# Designing a minibinder against a HutD family protein

The target is a HutD family protein from Pseudomonadota.

Target sequence: MARLYRNSDHRRMPWKNGGGETVEVVVHPEGAGLADFGWRVSMATVASDGPFSVFPGIDRTLAVLSGDGMALSIEALGEQLLKPETTPLAFPADAPTTARLTGGPITDLNVMTRRGVFQHTLVHHVATGSEALPASPGERLLLALAPLGVSTAEGLVGLQPLDALVLDGGETAEVLPVGEQAAFYLVEISPA

Starting binder sequence: SSKSEKIKEALRKLRRKVEQLPKVLPEMSEQMSPKDAKIFKKRLLRTIKKEEEAVEKMVEESSN

Predicted complex (target, then binder):
């Protein structure tokens, strides 16, 4: 029972300080707030330097989707430079973190899980042909970065950039690029 | 009866995908070159064919 989340339908939440905006793609359980979610996938526009919100007991993986990049100063980890080509960075979301933009505004992808309850991976894929996604026990979220189709047990769906498709545990799927290749992110959520 | 229900379900899913082709292909084609449209169409049809073959195998096995 795959669940489709169109980019046009994502919930948008401007920041109080005016320095960015968060777009919530999926939250579990449905309707959970920032204090009580089990896992959450969001995108953000970071338009200025500044601190990140602290999320007690949350593990985070962050990837830059667009822009020149940002430097994150993370307590105990030091400074980490992130660009669109950088491997997604995993770090504790309850570690004090500040961002410094290396150029203009950036957009990023955030995957957050409640420590001890859920865990996750975030992997960048480039499908150069039809690519099978074999069954996995965890739920998986596919975030399209280019136009692509997905064949699931229940049907066919077309995804445009920043549309997301959530596959239940045990579901299989096949990714069908439009054109020669398509990039996407694959998030896997599993019990900790 | 359980075999019959599995075959009926597999056929329903295959028919759904065949019915979705006329929607998905043009929807995606609005944003692609003629070359990309041909590639995508070929991939869609190959996926449908694979599932047709899987259903045929299920039907064959149910007669044993």
């Amino acid at each position: 029972m795959a669940r489709l989340y169109r980019n046009s339908d994502h919930r948008r939440m401007p920041w109080k300080n005016g320095g960015g905006e968060t777009v919530e793609v999926v939250v579990h359980p449905e309707g959970a707030g920032l204090a009580d979610f089990g896992w959450r996938v969001s995108m953000a526009t970071v338009a200025s330097d500044g601190p990140f919100s602290v999320f007690p007991g949350i593990d985070r993986t962050l990837a830059v989707l667009s822009g020149d990049g940002m430097a994150l100063s993370i307590e105990a980890l030091g400074e980490q430079l992130l660009k669109p080509e950088t491997t997604p960075l995993a770090f504790p979301a309850d570690a004090p973190t500040t961002a410094r933009l290396t150029g203009g505004p950036i957009t990023d992808l955030n995957v957050m899980t409640r420590r001890g309850v859920f865990q996750h991976t975030l992997v960048h894929h480039v499908a150069t042909g039809s690519e099978a996604l074999p069954a996995s026990p965890g739920e998986r979220l596919l975030l399209a970065l280019a136009p692509l189709g997905v064949s699931t047990a229940e049907g066919l769906v077309g995804l445009q950039p920043l549309d997301a498709l959530v596959l239940d545990g045990g579901e299989t799927a096949e990714v069908l690029p439009v054109g020669e290749q398509a990039a996407f992110y694959l998030v896997e959520i599993s019990p900790a | 009866s359980s075999k019959s229900e599995k075959i009926k379900e597999a056929l329903r899913k295959l028919r759904r995908k065949v019915e979705q082709l006329p929607k998905v292909l043009p929807e995606m084609s609005e944003q692609m070159s003629p070359k990309d449209a041909k590639i995508f169409k070929k991939r869609l049809l190959r996926t449908i064919k694979k599932e047709e073959e899987a259903v045929e195998k299920m039907v064959e096995e149910s007669s044993n």

All structures here are computed rather than measured, so every effect on binding is a prediction.

## The binder's two helices

Problem: Binder K13 and Q31 graze target A153 and Q160 respectively, and binder K50 forms a salt bridge with target E174. Is binding predicted to be better with K13N, Q31Y and K50R?

Solution: No, about the same, so the starting design stays. N13 hydrogen-bonds to the target's A153 backbone, R50 keeps the bridge, and Y31 finds no lasting partner.

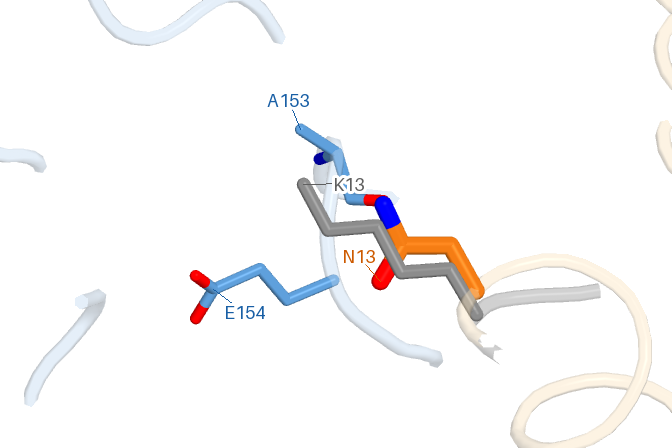
K13N beside target A153 and E154, with the old side chain gray, the new one orange and target residues blue. Each close-up shows one of several predicted models, with close polar atoms joined by dashes; the text goes by what most predictions agree on, which may be fewer bonds.

Problem: Binder M28 lies against target P147, L148 and G158 through Q160. Binder F40 covers target G149, L176 and V178, while R43 hydrogen-bonds to the target backbone at P177 and G179. Is predicted binding diminished by M28F, F40D and R43Q?

Solution: Yes, greatly, and no reliable bound arrangement emerges. Placing a charge on a nonpolar patch is one plausible cause.

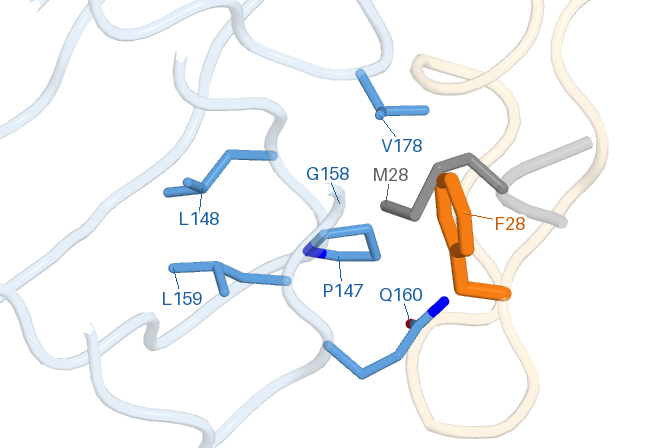
M28F overlaid on the earlier pose, near target P147, L148 and Q160.

Problem: Near F40, binder D36 rests on target G179, and binder T47 hydrogen-bonds to target E174. Are D36H, F40S and T47S expected to reinforce the interaction?

Solution: No, they likely undermine it severely. The binder cannot be placed with confidence, perhaps because serine cannot cover the surface that the ring does.

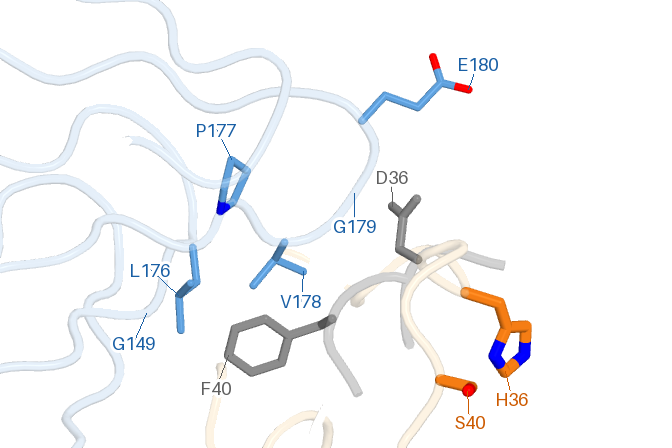
F40S and D36H overlaid on the earlier pose, near target G149, L176 and G179.

Problem: Binder K17 hydrogen-bonds to target S151 and the T152 backbone. Binder Q31 grazes target Q160, and R43 holds the target backbone. How is the K17Q, Q31Y, R43A variant predicted to fare against the best design so far?

Solution: Far worse. Q17 keeps the bond to target S151 but not T152, and A43 loses both of arginine's bonds. These missing backbone contacts probably contribute.

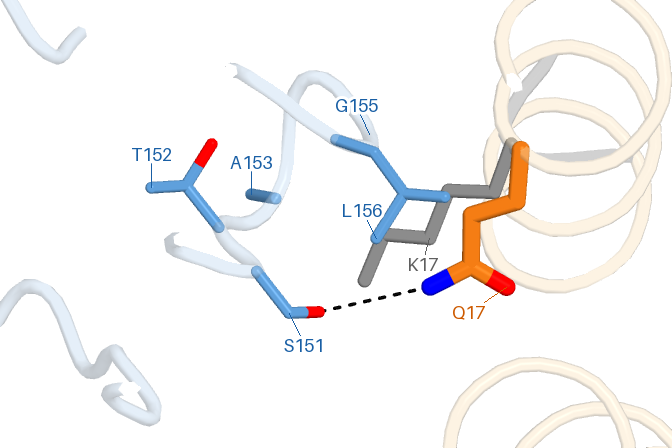
K17Q beside target S151, T152 and L156.

Problem: Binder R16 bonds to the target's E154 backbone, binder K35 pairs with target E180, and F40 covers its nonpolar patch. With R16E, K35F and F40L, which way would predicted binding move?

Solution: Sharply downward, leaving no dependable pose. Leucine may replace the ring poorly, and removing positive charges near the target's glutamates could also hurt.

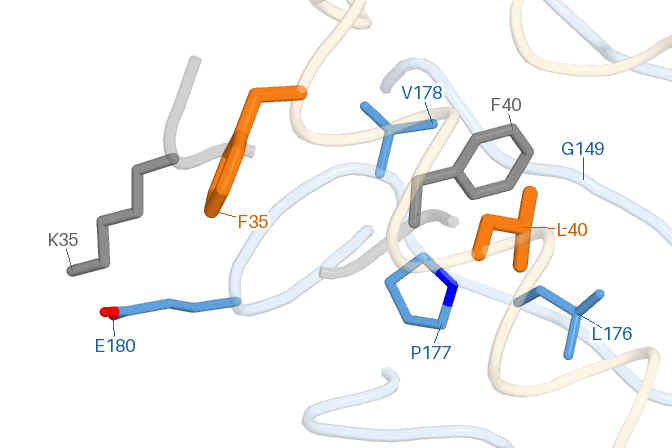
F40L and K35F overlaid on the earlier pose, near target L176, V178 and E180.

## Helix 1 and the connecting loop

Problem: Binder K13 grazes target A153, binder P26 has no steady partner, and M28 lies between target P147 and Q160. Is modelled complex formation favoured or disfavoured by K13N, P26E and M28L?

Solution: Strongly favoured, and all three edits carry forward. N13 bonds to the target's A153 backbone, L28 meets target G158 and Q160, and E26 makes no lasting contact. Binder E27 gains a backbone hydrogen bond with target Q160. Removing proline may steady helix 1, although no variant isolates that edit.

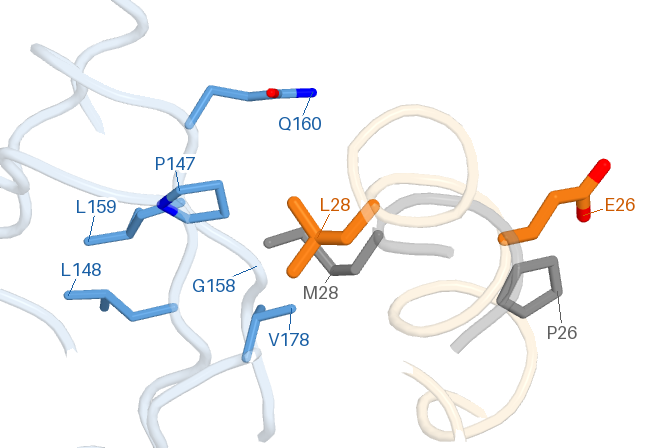
M28L and P26E, with target G158, L159 and Q160.

Problem: Binder Q31 now touches target P147 and hydrogen-bonds to Q160. Binder K17 still holds target S151 and T152, and K50 pairs with target E174. Is binding predicted to be better with K17E, Q31F and K50N?

Solution: No, worse. F31 lies against target P147, Q160 and P161, but E17 loses the T152 bond and N50 the salt bridge. Giving up both lysines may suit this acidic surface poorly.

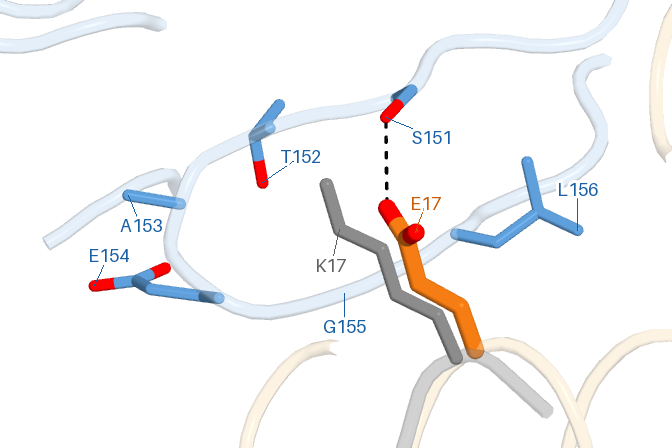
K17E beside target S151, T152 and E154.

Problem: Binder Q31 and T47 hydrogen-bond to target Q160 and E174 respectively, while F40 covers target G149 and L176 through V178. Is predicted binding diminished in the Q31F, F40Y, T47N variant?

Solution: No, it is about level, and the edits are not kept. Y40 hydrogen-bonds to the target backbone at G149 and L176, N47 still bonds to target E174, and F31 packs as before. Tyrosine is probably tolerated because it preserves the ring.

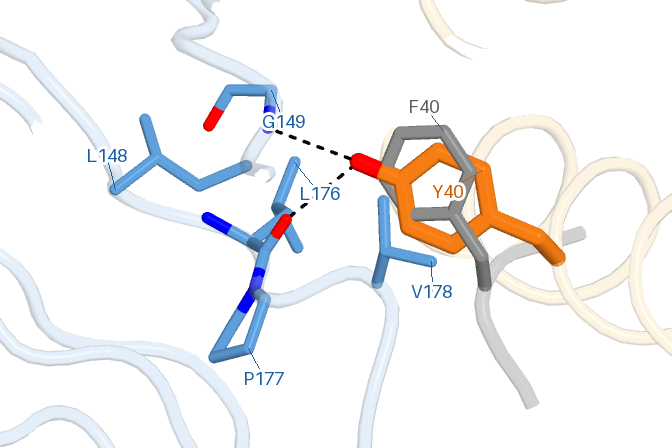
F40Y beside target G149, L176 and V178.

Problem: Binder N13 and K17 bond to the target backbone at A153 and T152 respectively, and D36 rests on target V178 and G179. Are N13S, K17G and D36Q expected to reinforce the interaction?

Solution: No, they likely undermine it badly, and the binder's placement becomes uncertain. Glycine removes lysine's side chain and may also loosen the helix.

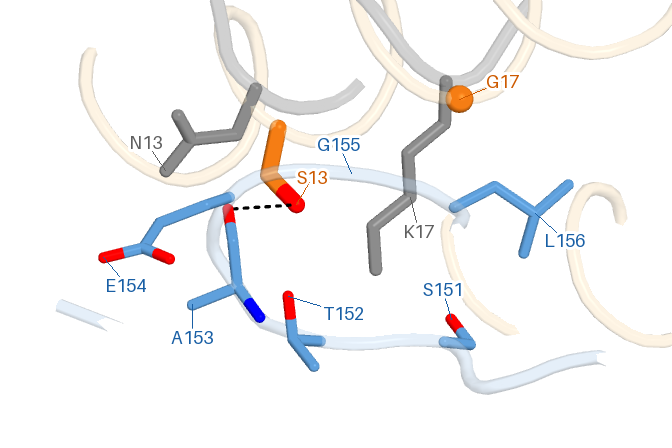
K17G and N13S overlaid on the earlier pose, near target S151 through L156.

Problem: Binder E27 and K50 form salt bridges with target R6 and E174 respectively, and D36 touches target V178 and G179. How is the E27K, D36E, K50R variant predicted to fare?

Solution: About equally, so the best design so far stands. K27 brings a like charge near target R6, E36 still touches target G179, and R50 keeps its bridge. The pairing with R6 appears dispensable.

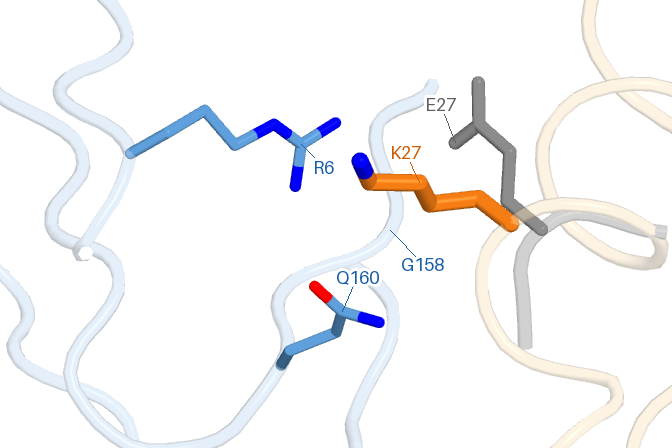
E27K beside target R6, G158 and Q160.

## Around target L156

Problem: Binder L28 touches target G158 and Q160, L44 touches target L156, and K50 pairs with target E174. If the best design so far acquires L28A, L44F and K50Y, where would predicted binding move?

Solution: Steeply downward, with no trustworthy pose. Lost packing, crowding by phenylalanine and a missing salt bridge are all possible causes.

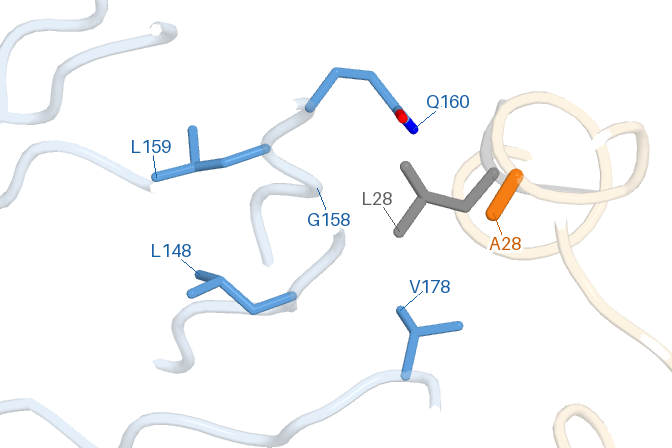
L28A beside target G158, L159 and Q160.

Problem: Binder Q20 bonds to the target's L156 backbone, V24 rests on target L156 and V157, and I48 grazes L156. Is modelled complex formation favoured or disfavoured by Q20S, V24L and I48L?

Solution: Disfavoured. S20 and L24 keep those contacts and L48 has none, but binder N13 and R16 lose their bonds to the target backbone. The altered side-chain sizes may shift helix 1.

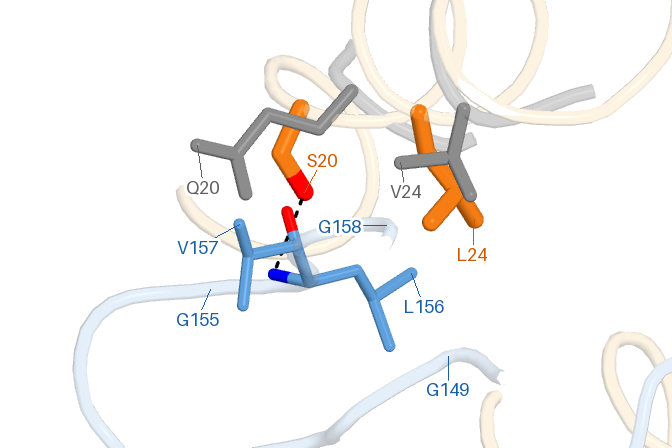
V24L and Q20S beside target L156 and V157.

Problem: Binder N13, Q31 and L44 contact target A153, Q160 and L156 respectively. Is binding predicted to be better with N13T, Q31M and L44W?

Solution: No, worse. T13 keeps its backbone bond, M31 lies along target P147, Q160 and P161, and W44 only brushes target L156 and L176. Tryptophan may be too bulky to settle here.

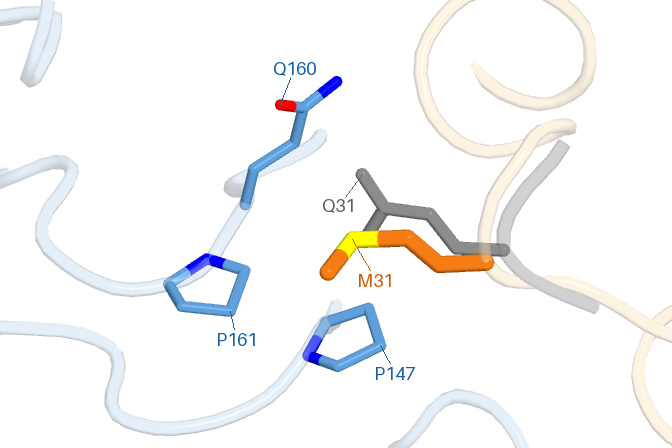
Q31M beside target P147, Q160 and P161.

Problem: Binder K17 bonds to target S151 and T152, F40 covers the patch around target L176, and T47 bonds to target E174. Is predicted binding diminished by K17I, F40M and T47H?

Solution: Yes, greatly. I17 loses both hydrogen bonds, M40 no longer reaches target G149 or P177, and H47 bonds to target S151 instead. That new bond apparently cannot offset the losses.

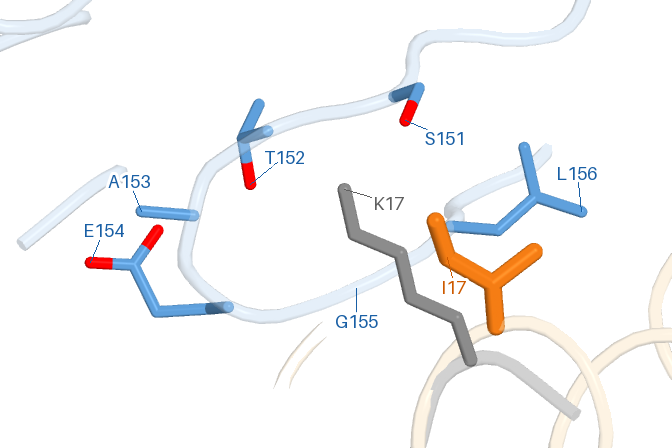
K17I beside target S151, T152 and L156.

## The target loops at Q160 and V178

Problem: Binder E27 pairs with target R6, Q31 contacts target P147 and Q160, and binder S62 has no steady partner. Are E27D, Q31Y and S62L expected to reinforce the interaction?

Solution: Yes, it is likely reinforced, and all three carry forward. D27 keeps the salt bridge, Y31 spreads over target P147, Q160 and P161, and L62 stays out of contact. Binder L21 and L28 also gain packing. The ring may help, but phenylalanine and methionine reach the same residues in variants that do not improve, so its contacts alone cannot explain the gain.

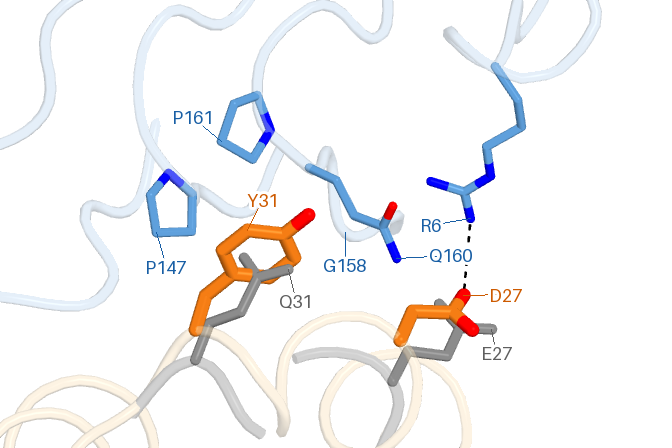
Q31Y and E27D beside target R6, P147, Q160 and P161.

Problem: Binder L21 touches target L156, D36 rests on target V178 and G179, and F40 covers the neighbouring patch. How is the L21A, D36F, F40V variant predicted to fare?

Solution: Far worse, with no convincing bound arrangement. Shrinking two nonpolar side chains probably removes packing that the new ring cannot replace.

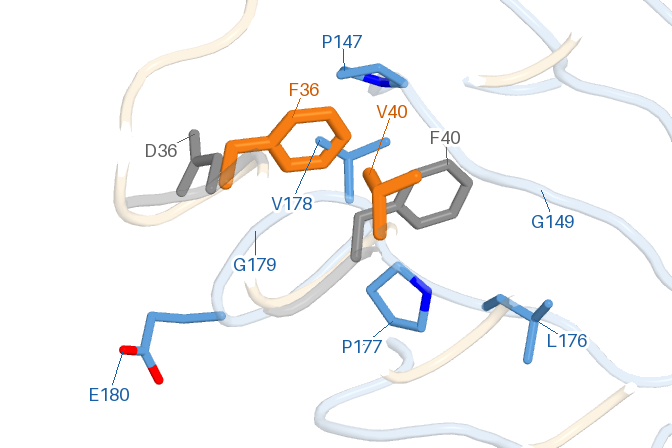
D36F and F40V overlaid on the earlier pose, near target L176, V178 and G179.

Problem: Binder Q20 bonds to the target's L156 backbone, L28 covers target P147 and G158 through Q160, and I39 grazes target V178 through E180. With Q20E, L28A and I39R, which way would predicted binding move?

Solution: Far downward. E20 keeps the backbone bond and R39 meets target G179 and E180, but A28 touches only target V178, and binder D27 loses its salt bridge. Alanine seems too small to fill leucine's place.

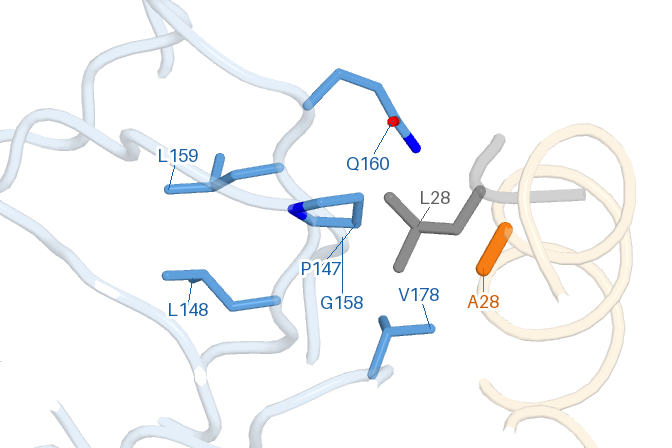
L28A beside target P147, G158, Q160 and V178.

## The whole interface

The best design overall carries K13N, P26E, E27D, M28L, Q31Y and S62L, and is predicted to bind far better than the start.

Final binder sequence: SSKSEKIKEALRNLRRKVEQLPKVLEDLSEYMSPKDAKIFKKRLLRTIKKEEEAVEKMVEELSN

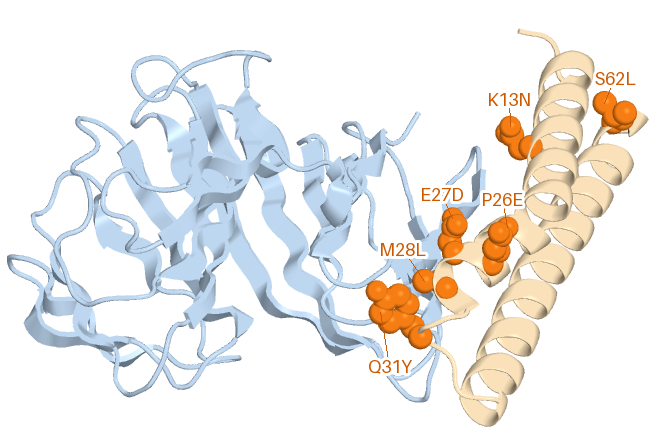
The final complex, with the target pale blue, the binder pale orange and side chains that differ from the start as orange spheres.

The predictions favour a nonpolar centre on the binder: phenylalanine or tyrosine at 40 over target G149 and L176 through V178, leucine at 28 beside target G158, and L21, V24 and L44 around target L156.

Around that centre, they favour polar side chains that reach the target backbone, namely binder N13, R16, K17, Q20 and R43. Target E174 suits a hydrogen-bonding side chain at binder position 47 and lysine or arginine at 50. Tyrosine fits at 31, while charge at 27 seems flexible.

They argue against losing the ring at 40, replacing K17 or R43, shrinking 28 to alanine, placing an aromatic at 44 and, possibly, keeping proline at 26. Because the edits come in groups, each of these preferences remains an inference.